# Redesigning a minibinder for ribosomal protein mL53

The target is the large ribosomal subunit protein mL53 from Dictyosteliales.

Target sequence: MSVNILATLQSLTFRFCTLGTNTKSLRSVIPLATNKRVVDNAPQCQVKYEFLQDPKEEPIIIVKYSDGQEQSIKTKNLHLDGIVDIIQSTKQAIRVEEIKKMHSPETTLQEILQPVTKKKDTGAKANKK

Starting binder sequence: GRPNTELVREYELPGEDMERIMRLMRRLEPAIERGDFREVERIARRYKDLKNLEIVMKIMSNFDDPRYRRAARILERYLRRQ

Predicted starting complex, target first:
Amino acid sequence: MSVNILATLQSLTFRFCTLGTNTKSLRSVIPLATNKRVVDNAPQCQVKYEFLQDPKEEPIIIVKYSDGQEQSIKTKNLHLDGIVDIIQSTKQAIRVEEIKKMHSPETTLQEILQPVTKKKDTGAKANKK
Amino acid sequence: GRPNTELVREYELPGEDMERIMRLMRRLEPAIERGDFREVERIARRYKDLKNLEIVMKIMSNFDDPRYRRAARILERYLRRQ
């Protein structure tokens, strides 16, 4: 698995009942989100569990993306690949929108004209931090 | 919201612990469902990972079903002696 599912996410929450019978798809995602390599390479992403009492409740993965967008994925009728595809596709859509803003003539003009008053650095751009 | 959709607790756990927690819950379930609280106590005494046992106790203590709350009290009494 070469893709870090936590990359760029703000949080990933597994909401399910520990006695539920329809949680296999959700649980198949957990190892991808909790192994040491993945967690170490995405230290700002919070991985959480929210335990439900009713075993009949649908298991849900709640994803908070880099732009603050929140998505609830009902996992009952999905497989691991489908869940991963939804998350990674949403990340890609966000990235495409960010790239479009960077290449917009209006956005580029705003970046040039906007004063760099944050931090008050002596450098030409950011304080070479 | 509603009682059956109420979040029990927000936890941060390694996934390895999550699978162990679920296995312990599934081991306890038949005994709890049939009211065999001697078996619940026996399972608790054999379980080595007291941290995960405590998490299971907390999960069950928030269940609406009084059989699960009773099982949680059994686990709690055992944990206090450790």
């Amino acid at each position: 698995m070469s893709v870090n599912i936590l990359a760029t996410l703000q949080s990933l929450t597994f909401r399910f009942c520990t006695l539920g019978t329809n949680t296999k798809s959700l649980r198949s995602v957990i190892p991808l989100a909790t192994n040491k390599r993945v967690v170490d390479n995405a230290p700002q992403c919070q991985v959480k569990y929210e335990f439900l009492q009713d075993p009949k409740e649908e298991p849900i993965i709640i994803v908070k993306y880099s732009d603050g967008q929140e998505q609830s994925i009902k996992t009952k009728n999905l497989h691991l690949d489908g869940i991963v595809d939804i998350i990674q596709s949403t990340k890609q859509a966000i990235r495409v929108e960010e790239i479009k803003k960077m290449h917009s003539p209006e956005t580029t003009l705003q970046e040039i004209l906007q004063p760099v008053t944050k931090k008050k650095d002596t450098g030409a751009k950011a304080n070479k931090k | 919201g509603r009682p059956n959709t109420e979040l029990v607790r927000e936890y941060e756990l390694p996934g390895e612990d999550m699978e162990r927690i679920m296995r312990l819950m599934r081991r306890l379930e038949p005994a709890i469902e049939r009211g065999d609280f001697r078996e619940v106590e026996r399972i608790a005494r054999r379980y080595k990972d007291l941290k995960n046992l405590e998490i299971v106790m907390k999960i069950m203590s928030n269940f609406d079903d009084p059989r699960y709350r009773r099982a949680a009290r059994i686990l709690e009494r055992y944990l206090r002696r450790q």

Every structure here is a computed model, and every effect on binding is a computational prediction, not a measurement.

## Asn4Phe, Glu6Arg and Glu10Thr

The first step alters the binder's N-terminal stretch. In the starting design, the loop residue Asn4 lies loosely against the target's Gln53, Asp54 and Glu57, and Glu6, in the same loop, lightly touches Phe51 and Gln53. Glu10, on strand 1, packs against the target's Lys48.

Placed together in the starting design, the three replacements are predicted to shift binding very unfavorably. The model no longer places the binder with confidence, so no new contacts can be read, and the old ones don't show which change matters. The starting design remains the best design so far.

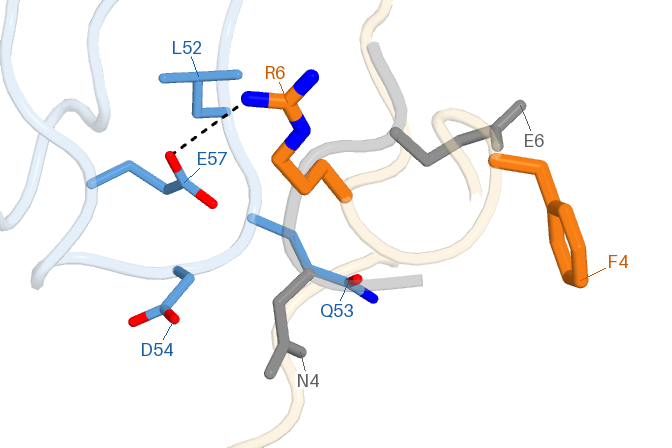
Asn4Phe and Glu6Arg, with the old side chains in gray, the new ones in orange and the target's Leu52, Gln53, Asp54 and Glu57 in blue. Here and below, any dashes link polar atoms that lie close in one sampled model; the text follows the consensus of the predictions, so the two can differ.

## Leu7Arg, Met22Phe and Phe63Lys

Leu7, in the N-terminal loop, grazes the target's Glu50 and Phe51. Met22, on helix 1, packs against Phe16, Thr18 and Arg27, while Phe63, in the loop after helix 3, covers Leu19 and Gln53.

Looking at the three together, the predicted binding verdict is strongly unfavorable. Again the binder has no reliable placement. One likely contributor is Phe63Lys, which puts a charged chain where an aromatic ring had rested on the nonpolar Leu19. The starting design still leads.

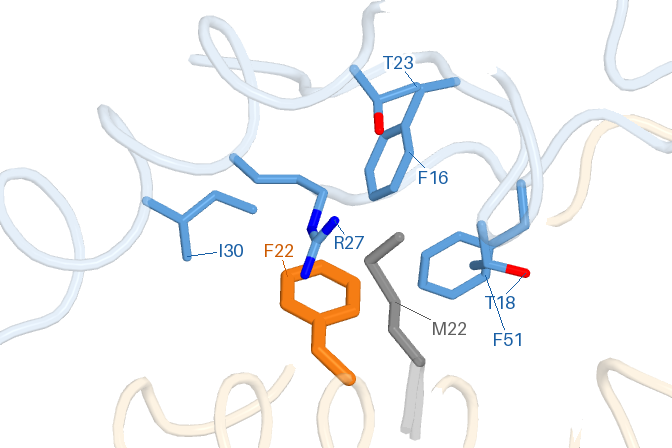
Met22Phe, with the target's Phe16, Thr18, Thr23, Arg27, Ile30 and Phe51.

## Tyr11Val, Met18Leu and Met25Trp

Tyr11, on strand 1, packs on the target's Phe51. On helix 1, Met18 meets Phe16, Tyr49 and Phe51, and Met25 sits against Leu19.

Following these replacements, the binder is predicted to bind the target much more weakly. The modelled pose is uncertain, so the new side chains can't be assigned partners. Loss of the aromatic ring at position 11 may contribute, but the step doesn't separate it from the other two changes. Nothing is carried forward.

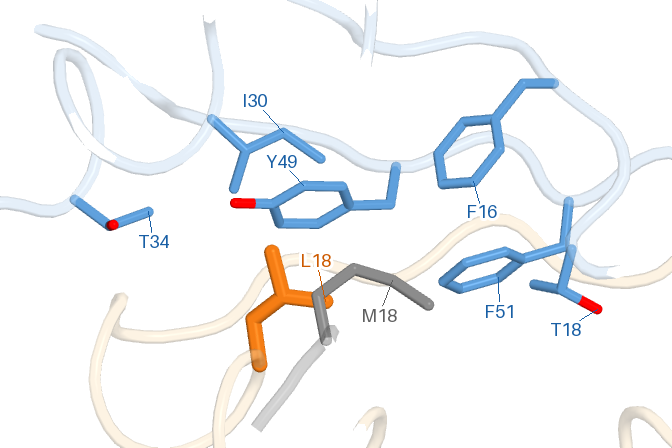
Met18Leu, with the target's Phe16, Thr18, Ile30, Thr34, Tyr49 and Phe51.

## Glu10Val, Met18Val and Asn62Ser

This step returns to Glu10, which packs on Lys48, and Met18, which contacts Phe16, Tyr49 and Phe51. It also changes Asn62, at the end of helix 3, whose backbone hydrogen-bonds to the target's Gln53.

Placed in the best design so far, the trio is predicted to shift binding very favorably. Val10 now packs on Phe51, and its backbone pairs with that of Tyr49. Val18 keeps only Tyr49, and Ser62 merely brushes Gln53. Nearby, the binder's Leu7 reaches Leu52, and Arg9 forms a salt bridge with Glu50. A nonpolar side chain at position 10 probably suits Phe51 better than a charged one, though the gain belongs to the set. All three replacements are carried forward.

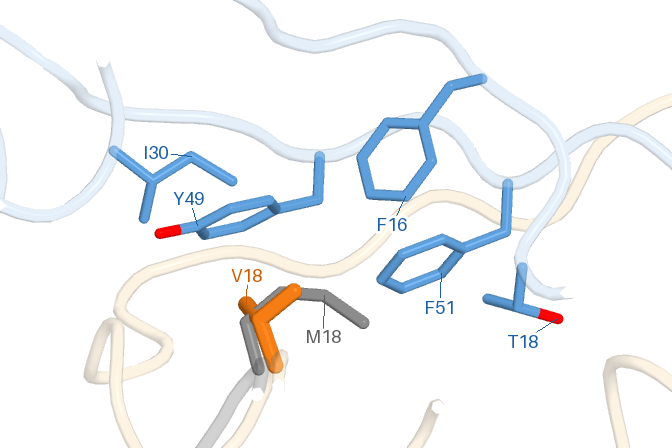
Met18Val, with the target's Phe16, Thr18, Ile30, Tyr49 and Phe51.

## Leu7Pro, Gly15Ala and Phe63Tyr

In the new best design, Leu7 packs on the target's Glu50 and Leu52. Gly15, near the start of helix 1, offers a backbone hydrogen bond to Thr34, and Phe63 still covers Leu19 and Gln53.

Looking at this set, the predicted verdict is favorable, a plain improvement. Pro7 keeps Glu50 but gives up Leu52, and Tyr63 holds both of its predecessor's contacts. Ala15 retains the bond to Thr34 and adds packing on Ile30 and Pro31. That small nonpolar addition is a plausible source of the gain, but it isn't isolated. These replacements also join the best design so far.

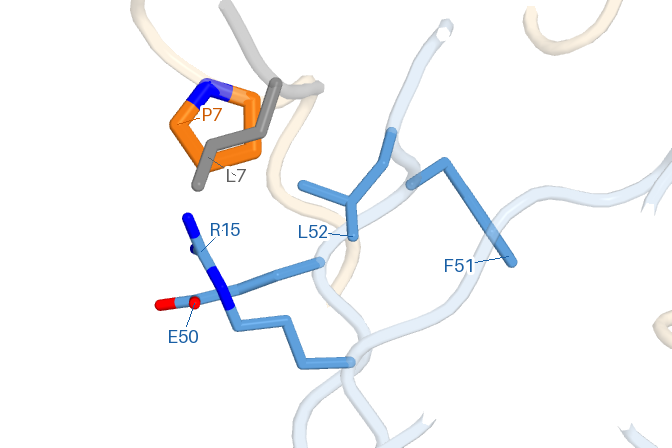
Leu7Pro, with the target's Arg15, Glu50, Phe51 and Leu52.

## Pro3Val, Val10Glu and Glu29Arg

Pro3, in the N-terminal loop, has no steady contact with the target. Val10 pairs through its backbone with Tyr49 and packs on Phe51. Glu29, further along helix 1, lies against Leu19.

Following the three changes, the binder is expected to bind the target far more weakly, and its pose becomes unreliable. Val10Glu probably hurts by returning a charge to a spot beside the aromatic Phe51. The best design so far is unchanged.

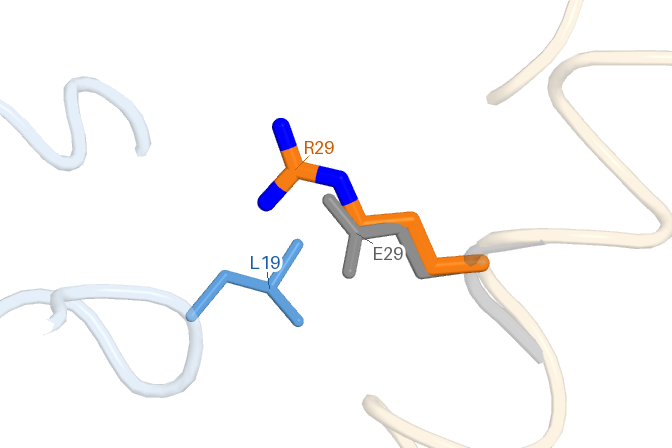
Glu29Arg, laid onto the earlier design's pose, with the target's Leu19.

## Arg26Lys, Ile59Ala and Tyr63Phe

Arg26, on helix 1, lightly touches the target's Thr18, Leu19 and Gly20. Ile59, on helix 3, packs on Phe51, and Tyr63 packs on Leu19 and Gln53.

Introduced together, these replacements are predicted to shift binding very unfavorably. This time the contacts are readable: Lys26 packs on Leu19, Phe63 keeps both partners, and Ala59 has no steady contact. The binder's Ile55 moves in on Phe51 instead. The likeliest weakness is Ala59, whose side chain is too small to replace what Ile59 supplied. The earlier design is kept.

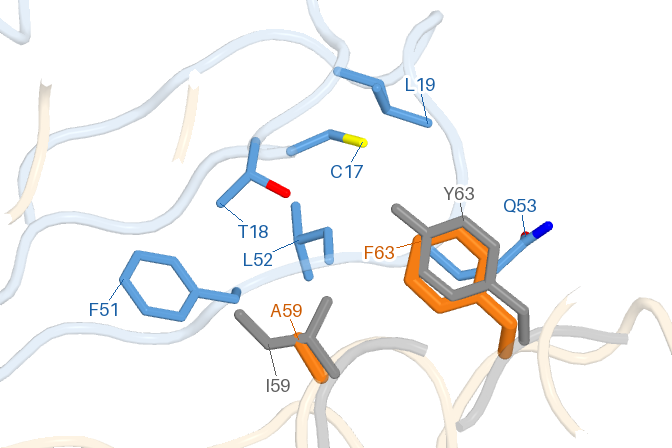
Ile59Ala and Tyr63Phe, with the target's Cys17, Thr18, Leu19, Phe51, Leu52 and Gln53.

## Met22Leu, Glu29Met and Tyr63Arg

Here Met22 contacts the target's Phe16, Thr18 and Arg27, Glu29 packs on Leu19, and Tyr63 packs on Leu19 and Gln53.

The predicted binding verdict for this combination is unfavorable, by a plain margin. Leu22 preserves all three contacts and Met29 stays on Leu19. Arg63, however, only skims Leu19, Gln53 and Pro55. The neighboring Ser62 gains a hydrogen bond to Gln53, while Asp64 loses its backbone bond to the same residue. Exchanging an aromatic ring for a charged chain at position 63 is the probable liability. None of the three is retained.

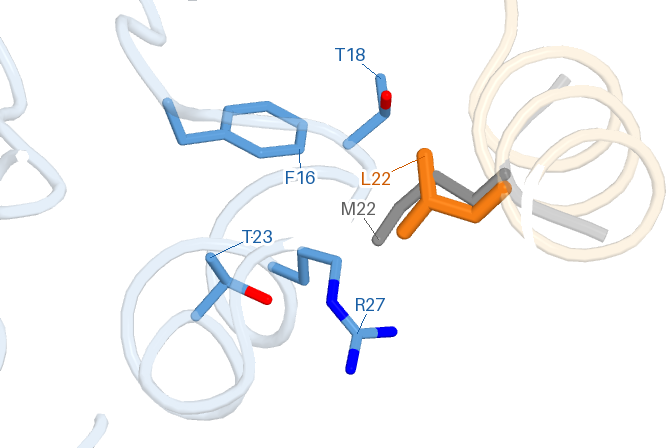
Met22Leu, with the target's Phe16, Thr18, Thr23 and Arg27.

## Tyr11Glu, Val18Ala and Tyr63Arg

In the best design so far, Tyr11 packs on the target's Gln46 and Lys48, and Val18 on Ile30 and Tyr49. Tyr63 again covers Leu19 and Gln53.

With these replacements, the binder is predicted to bind much more weakly, without a dependable pose. Glu11 could in principle attract Lys48, but any such benefit doesn't rescue the set. The shared loss of nonpolar and aromatic surface is a reasonable explanation. The best design so far stands.

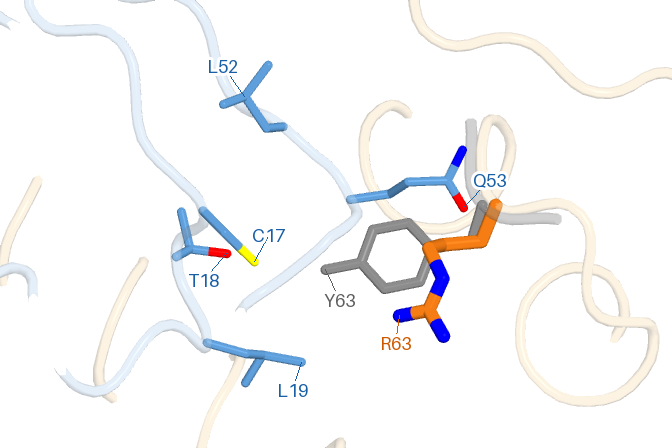
Tyr63Arg, laid onto the earlier design's pose, with the target's Cys17, Thr18, Leu19, Leu52 and Gln53.

## Tyr11Leu, Glu12Val and Leu13Phe

Three consecutive residues change where strand 1 runs into a loop. Tyr11 packs on the target's Gln46 and Lys48, and the backbone of Glu12 pairs with that of Val47. Leu13 packs on Tyr49 and Phe51, with a backbone hydrogen bond to Tyr49.

In the best design so far, this trio is predicted to shift binding unfavorably, though not drastically. Val12 keeps its backbone bond and adds packing on Thr34, Val47 and Tyr49, and Phe13 maintains every contact of Leu13. Leu11 makes only slight contact with Gln46, Val47, Lys48 and Tyr49, so the missing tyrosine ring may outweigh the added packing. The replacements are dropped.

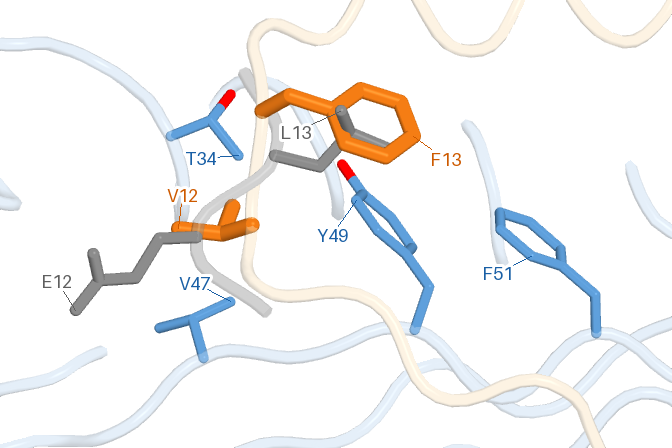
Glu12Val and Leu13Phe, with the target's Thr34, Val47, Tyr49 and Phe51.

## Leu13Tyr, Ile21Val and Arg26Lys

Leu13 still packs on the target's Tyr49 and Phe51 and bonds to Tyr49 through its backbone. On helix 1, Ile21 just reaches Thr18, and Arg26 lightly touches Thr18, Leu19 and Gly20.

The predicted verdict on this group is strongly unfavorable, and the model loses confidence in the pose. Ile21 and Arg26 had little contact to lose, so the larger, more polar Tyr13 is a reasonable suspect, though not a proven one. The best design so far holds.

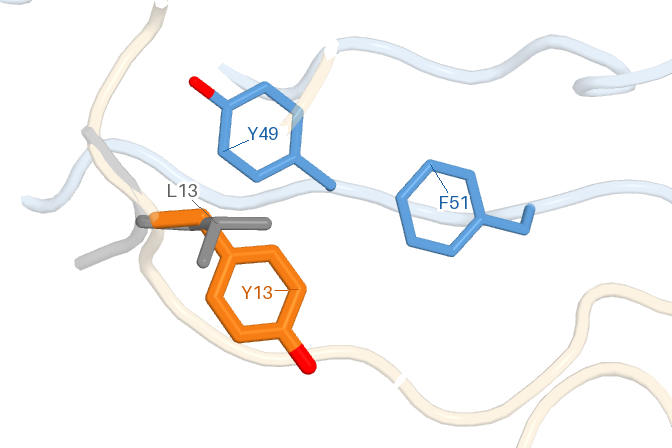
Leu13Tyr, with the target's Tyr49 and Phe51.

## Arg9Ser, Glu12Gln and Glu19Arg

Arg9, on strand 1, forms a salt bridge with the target's Glu50, and Glu19, on helix 1, forms one with Arg27. Glu12 pairs with Val47 through its backbone.

Following these replacements, the binder is predicted to bind about as strongly as before. Ser9 only brushes Lys48, Tyr49 and Glu50, Arg19 has no steady partner, and Gln12 keeps the backbone pairing. Pro7 gains Leu52, while Ala15 loses Ile30. The two salt bridges therefore seem to add little in this prediction, perhaps because charged groups must give up water to pair. With no gain, the earlier design is kept.

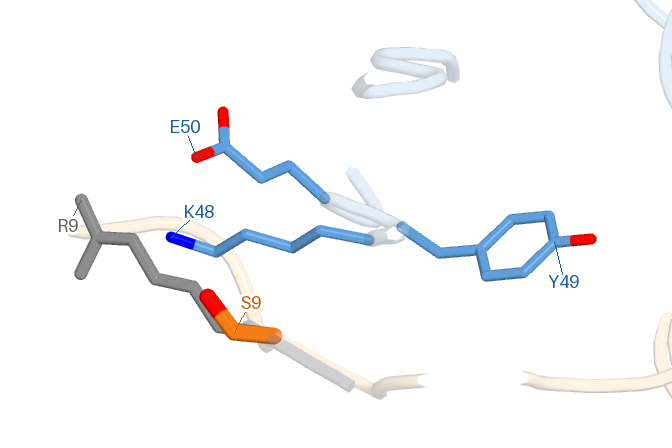
Arg9Ser, with the target's Lys48, Tyr49 and Glu50.

## Val10Thr, Glu19Leu and Ile59Phe

Val10 packs on the target's Phe51 and pairs with Tyr49, Glu19 holds its salt bridge with Arg27, and Ile59 packs on Phe51.

Together these changes are predicted to shift binding very unfavorably. Phe59 gains ground, touching Phe51, Leu52 and Gln53, but Leu19 of the binder finds no steady contact. Thr10 packs on Lys48 and Glu50 rather than Phe51. Strand 1 rearranges around it: Tyr11 takes over the backbone pairing with Tyr49 and the packing on Phe51, and Val8 packs on Glu50 but loses its backbone bond to Phe51. Pro7 and Arg9 both lose Glu50. The more polar Thr10 is a likely reason for the shift. The best design so far remains in place.

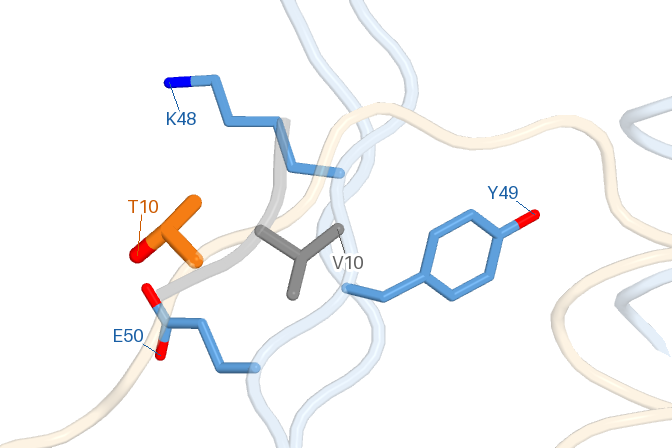
Val10Thr, with the old binder laid onto the new pose and the target's Lys48, Tyr49 and Glu50.

## Arg9Glu, Val18Ile and Met22Arg

Arg9 pairs with the target's Glu50, Val18 packs on Ile30 and Tyr49, and Met22 packs on Phe16, Thr18 and Arg27.

The predicted verdict is strongly unfavorable, with no trustworthy pose. Two of the replacements set like charges near each other, Glu9 by Glu50 and Arg22 by Arg27, and repulsion is a natural explanation. The effect of Val18Ile can't be separated. All three are set aside.

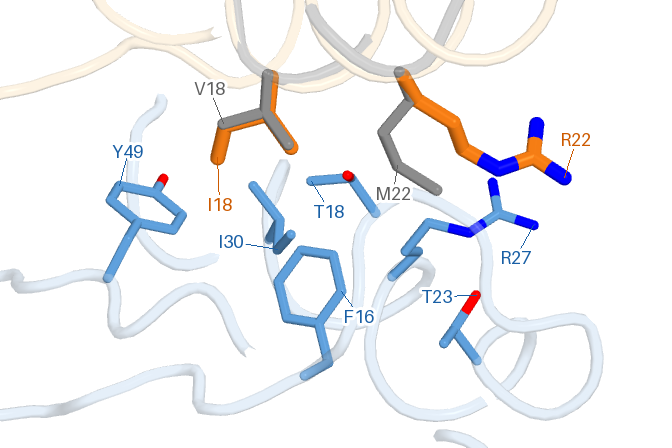
Val18Ile and Met22Arg, laid onto the earlier design's pose, with the target's Phe16, Thr18, Thr23, Arg27, Ile30 and Tyr49.

## Ala15Glu, Arg26Glu and Tyr63Leu

Ala15 packs on the target's Ile30 and Pro31 and keeps its backbone bond to Thr34. Arg26 lightly touches Thr18, Leu19 and Gly20, and Tyr63 packs on Leu19 and Gln53.

Carrying these replacements, the binder is predicted to bind far more weakly, and its placement is uncertain. Glu15 probably weighs against it, being larger and charged where a small nonpolar group had met Ile30 and Pro31. The best design so far is untouched.

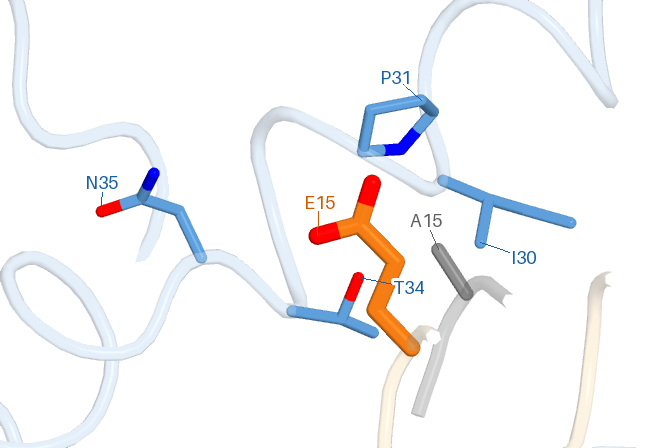
Ala15Glu, with the target's Ile30, Pro31, Thr34 and Asn35.

## Met25Gln, Glu29Asp and Ile59Leu

Met25 and Glu29, both on helix 1, pack on the target's Leu19, while Ile59 packs on Phe51 from helix 3.

Made together, these replacements are predicted to shift binding very unfavorably, and the pose can't be relied on. Met25Gln offers a polar group to the nonpolar Leu19, a plausible cost, but the other two changes may share the blame. They are not kept.

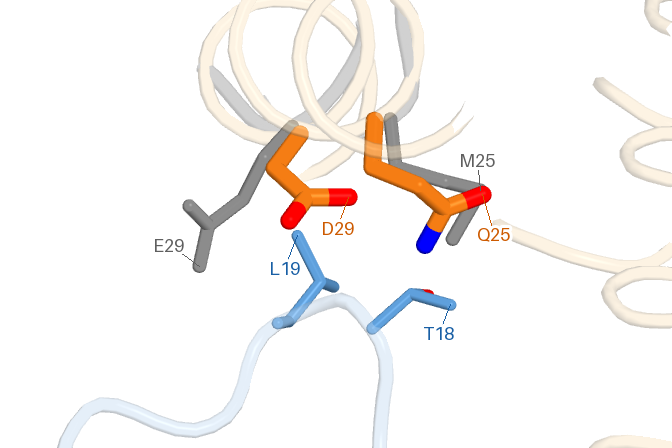
Met25Gln and Glu29Asp, laid onto the earlier design's pose, with the target's Thr18 and Leu19.

## The final design

The overall best is the design reached with Leu7Pro, Gly15Ala and Phe63Tyr, built on Glu10Val, Met18Val and Asn62Ser. It is predicted to bind far better than the starting design, with a confidently modelled interface.

Final binder sequence: GRPNTEPVRVYELPAEDVERIMRLMRRLEPAIERGDFREVERIARRYKDLKNLEIVMKIMSSYDDPRYRRAARILERYLRRQ

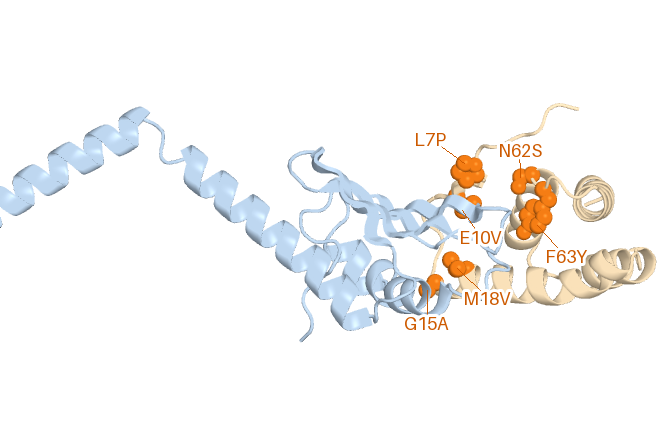
The whole final complex, with the target in pale blue, the binder in pale orange and the side chains that differ from the start as orange spheres.

## What this target wants from a binder

The predictions favor a strand that pairs with the target's Val47, Tyr49 and Phe51 through its backbone, at binder positions 12, 10 and 8. Position 10 wants a nonpolar side chain facing Phe51: valine appears in the large gain, while sets with glutamate or threonine fare far worse. Position 11 seems to want tyrosine, and position 13 leucine, since the sets that change them all lose.

On helix 1, position 15 favors a small nonpolar residue beside Ile30 and Pro31, and valine is the best-supported choice at 18. Methionine at 22 and 25 suits the surface formed by Phe16, Thr18, Arg27 and Leu19. From helix 3, isoleucine at 59 serves Phe51, and an aromatic residue at 63, tyrosine in the best design, covers Leu19 and Gln53.

What to avoid is charge against the nonpolar patches, especially at 10, 15 and 63, and like charges facing Glu50 or Arg27. The salt bridges from positions 9 and 19 look dispensable, at least when lost together with Glu12Gln. Because the replacements came in threes, these remain preferences to test one at a time.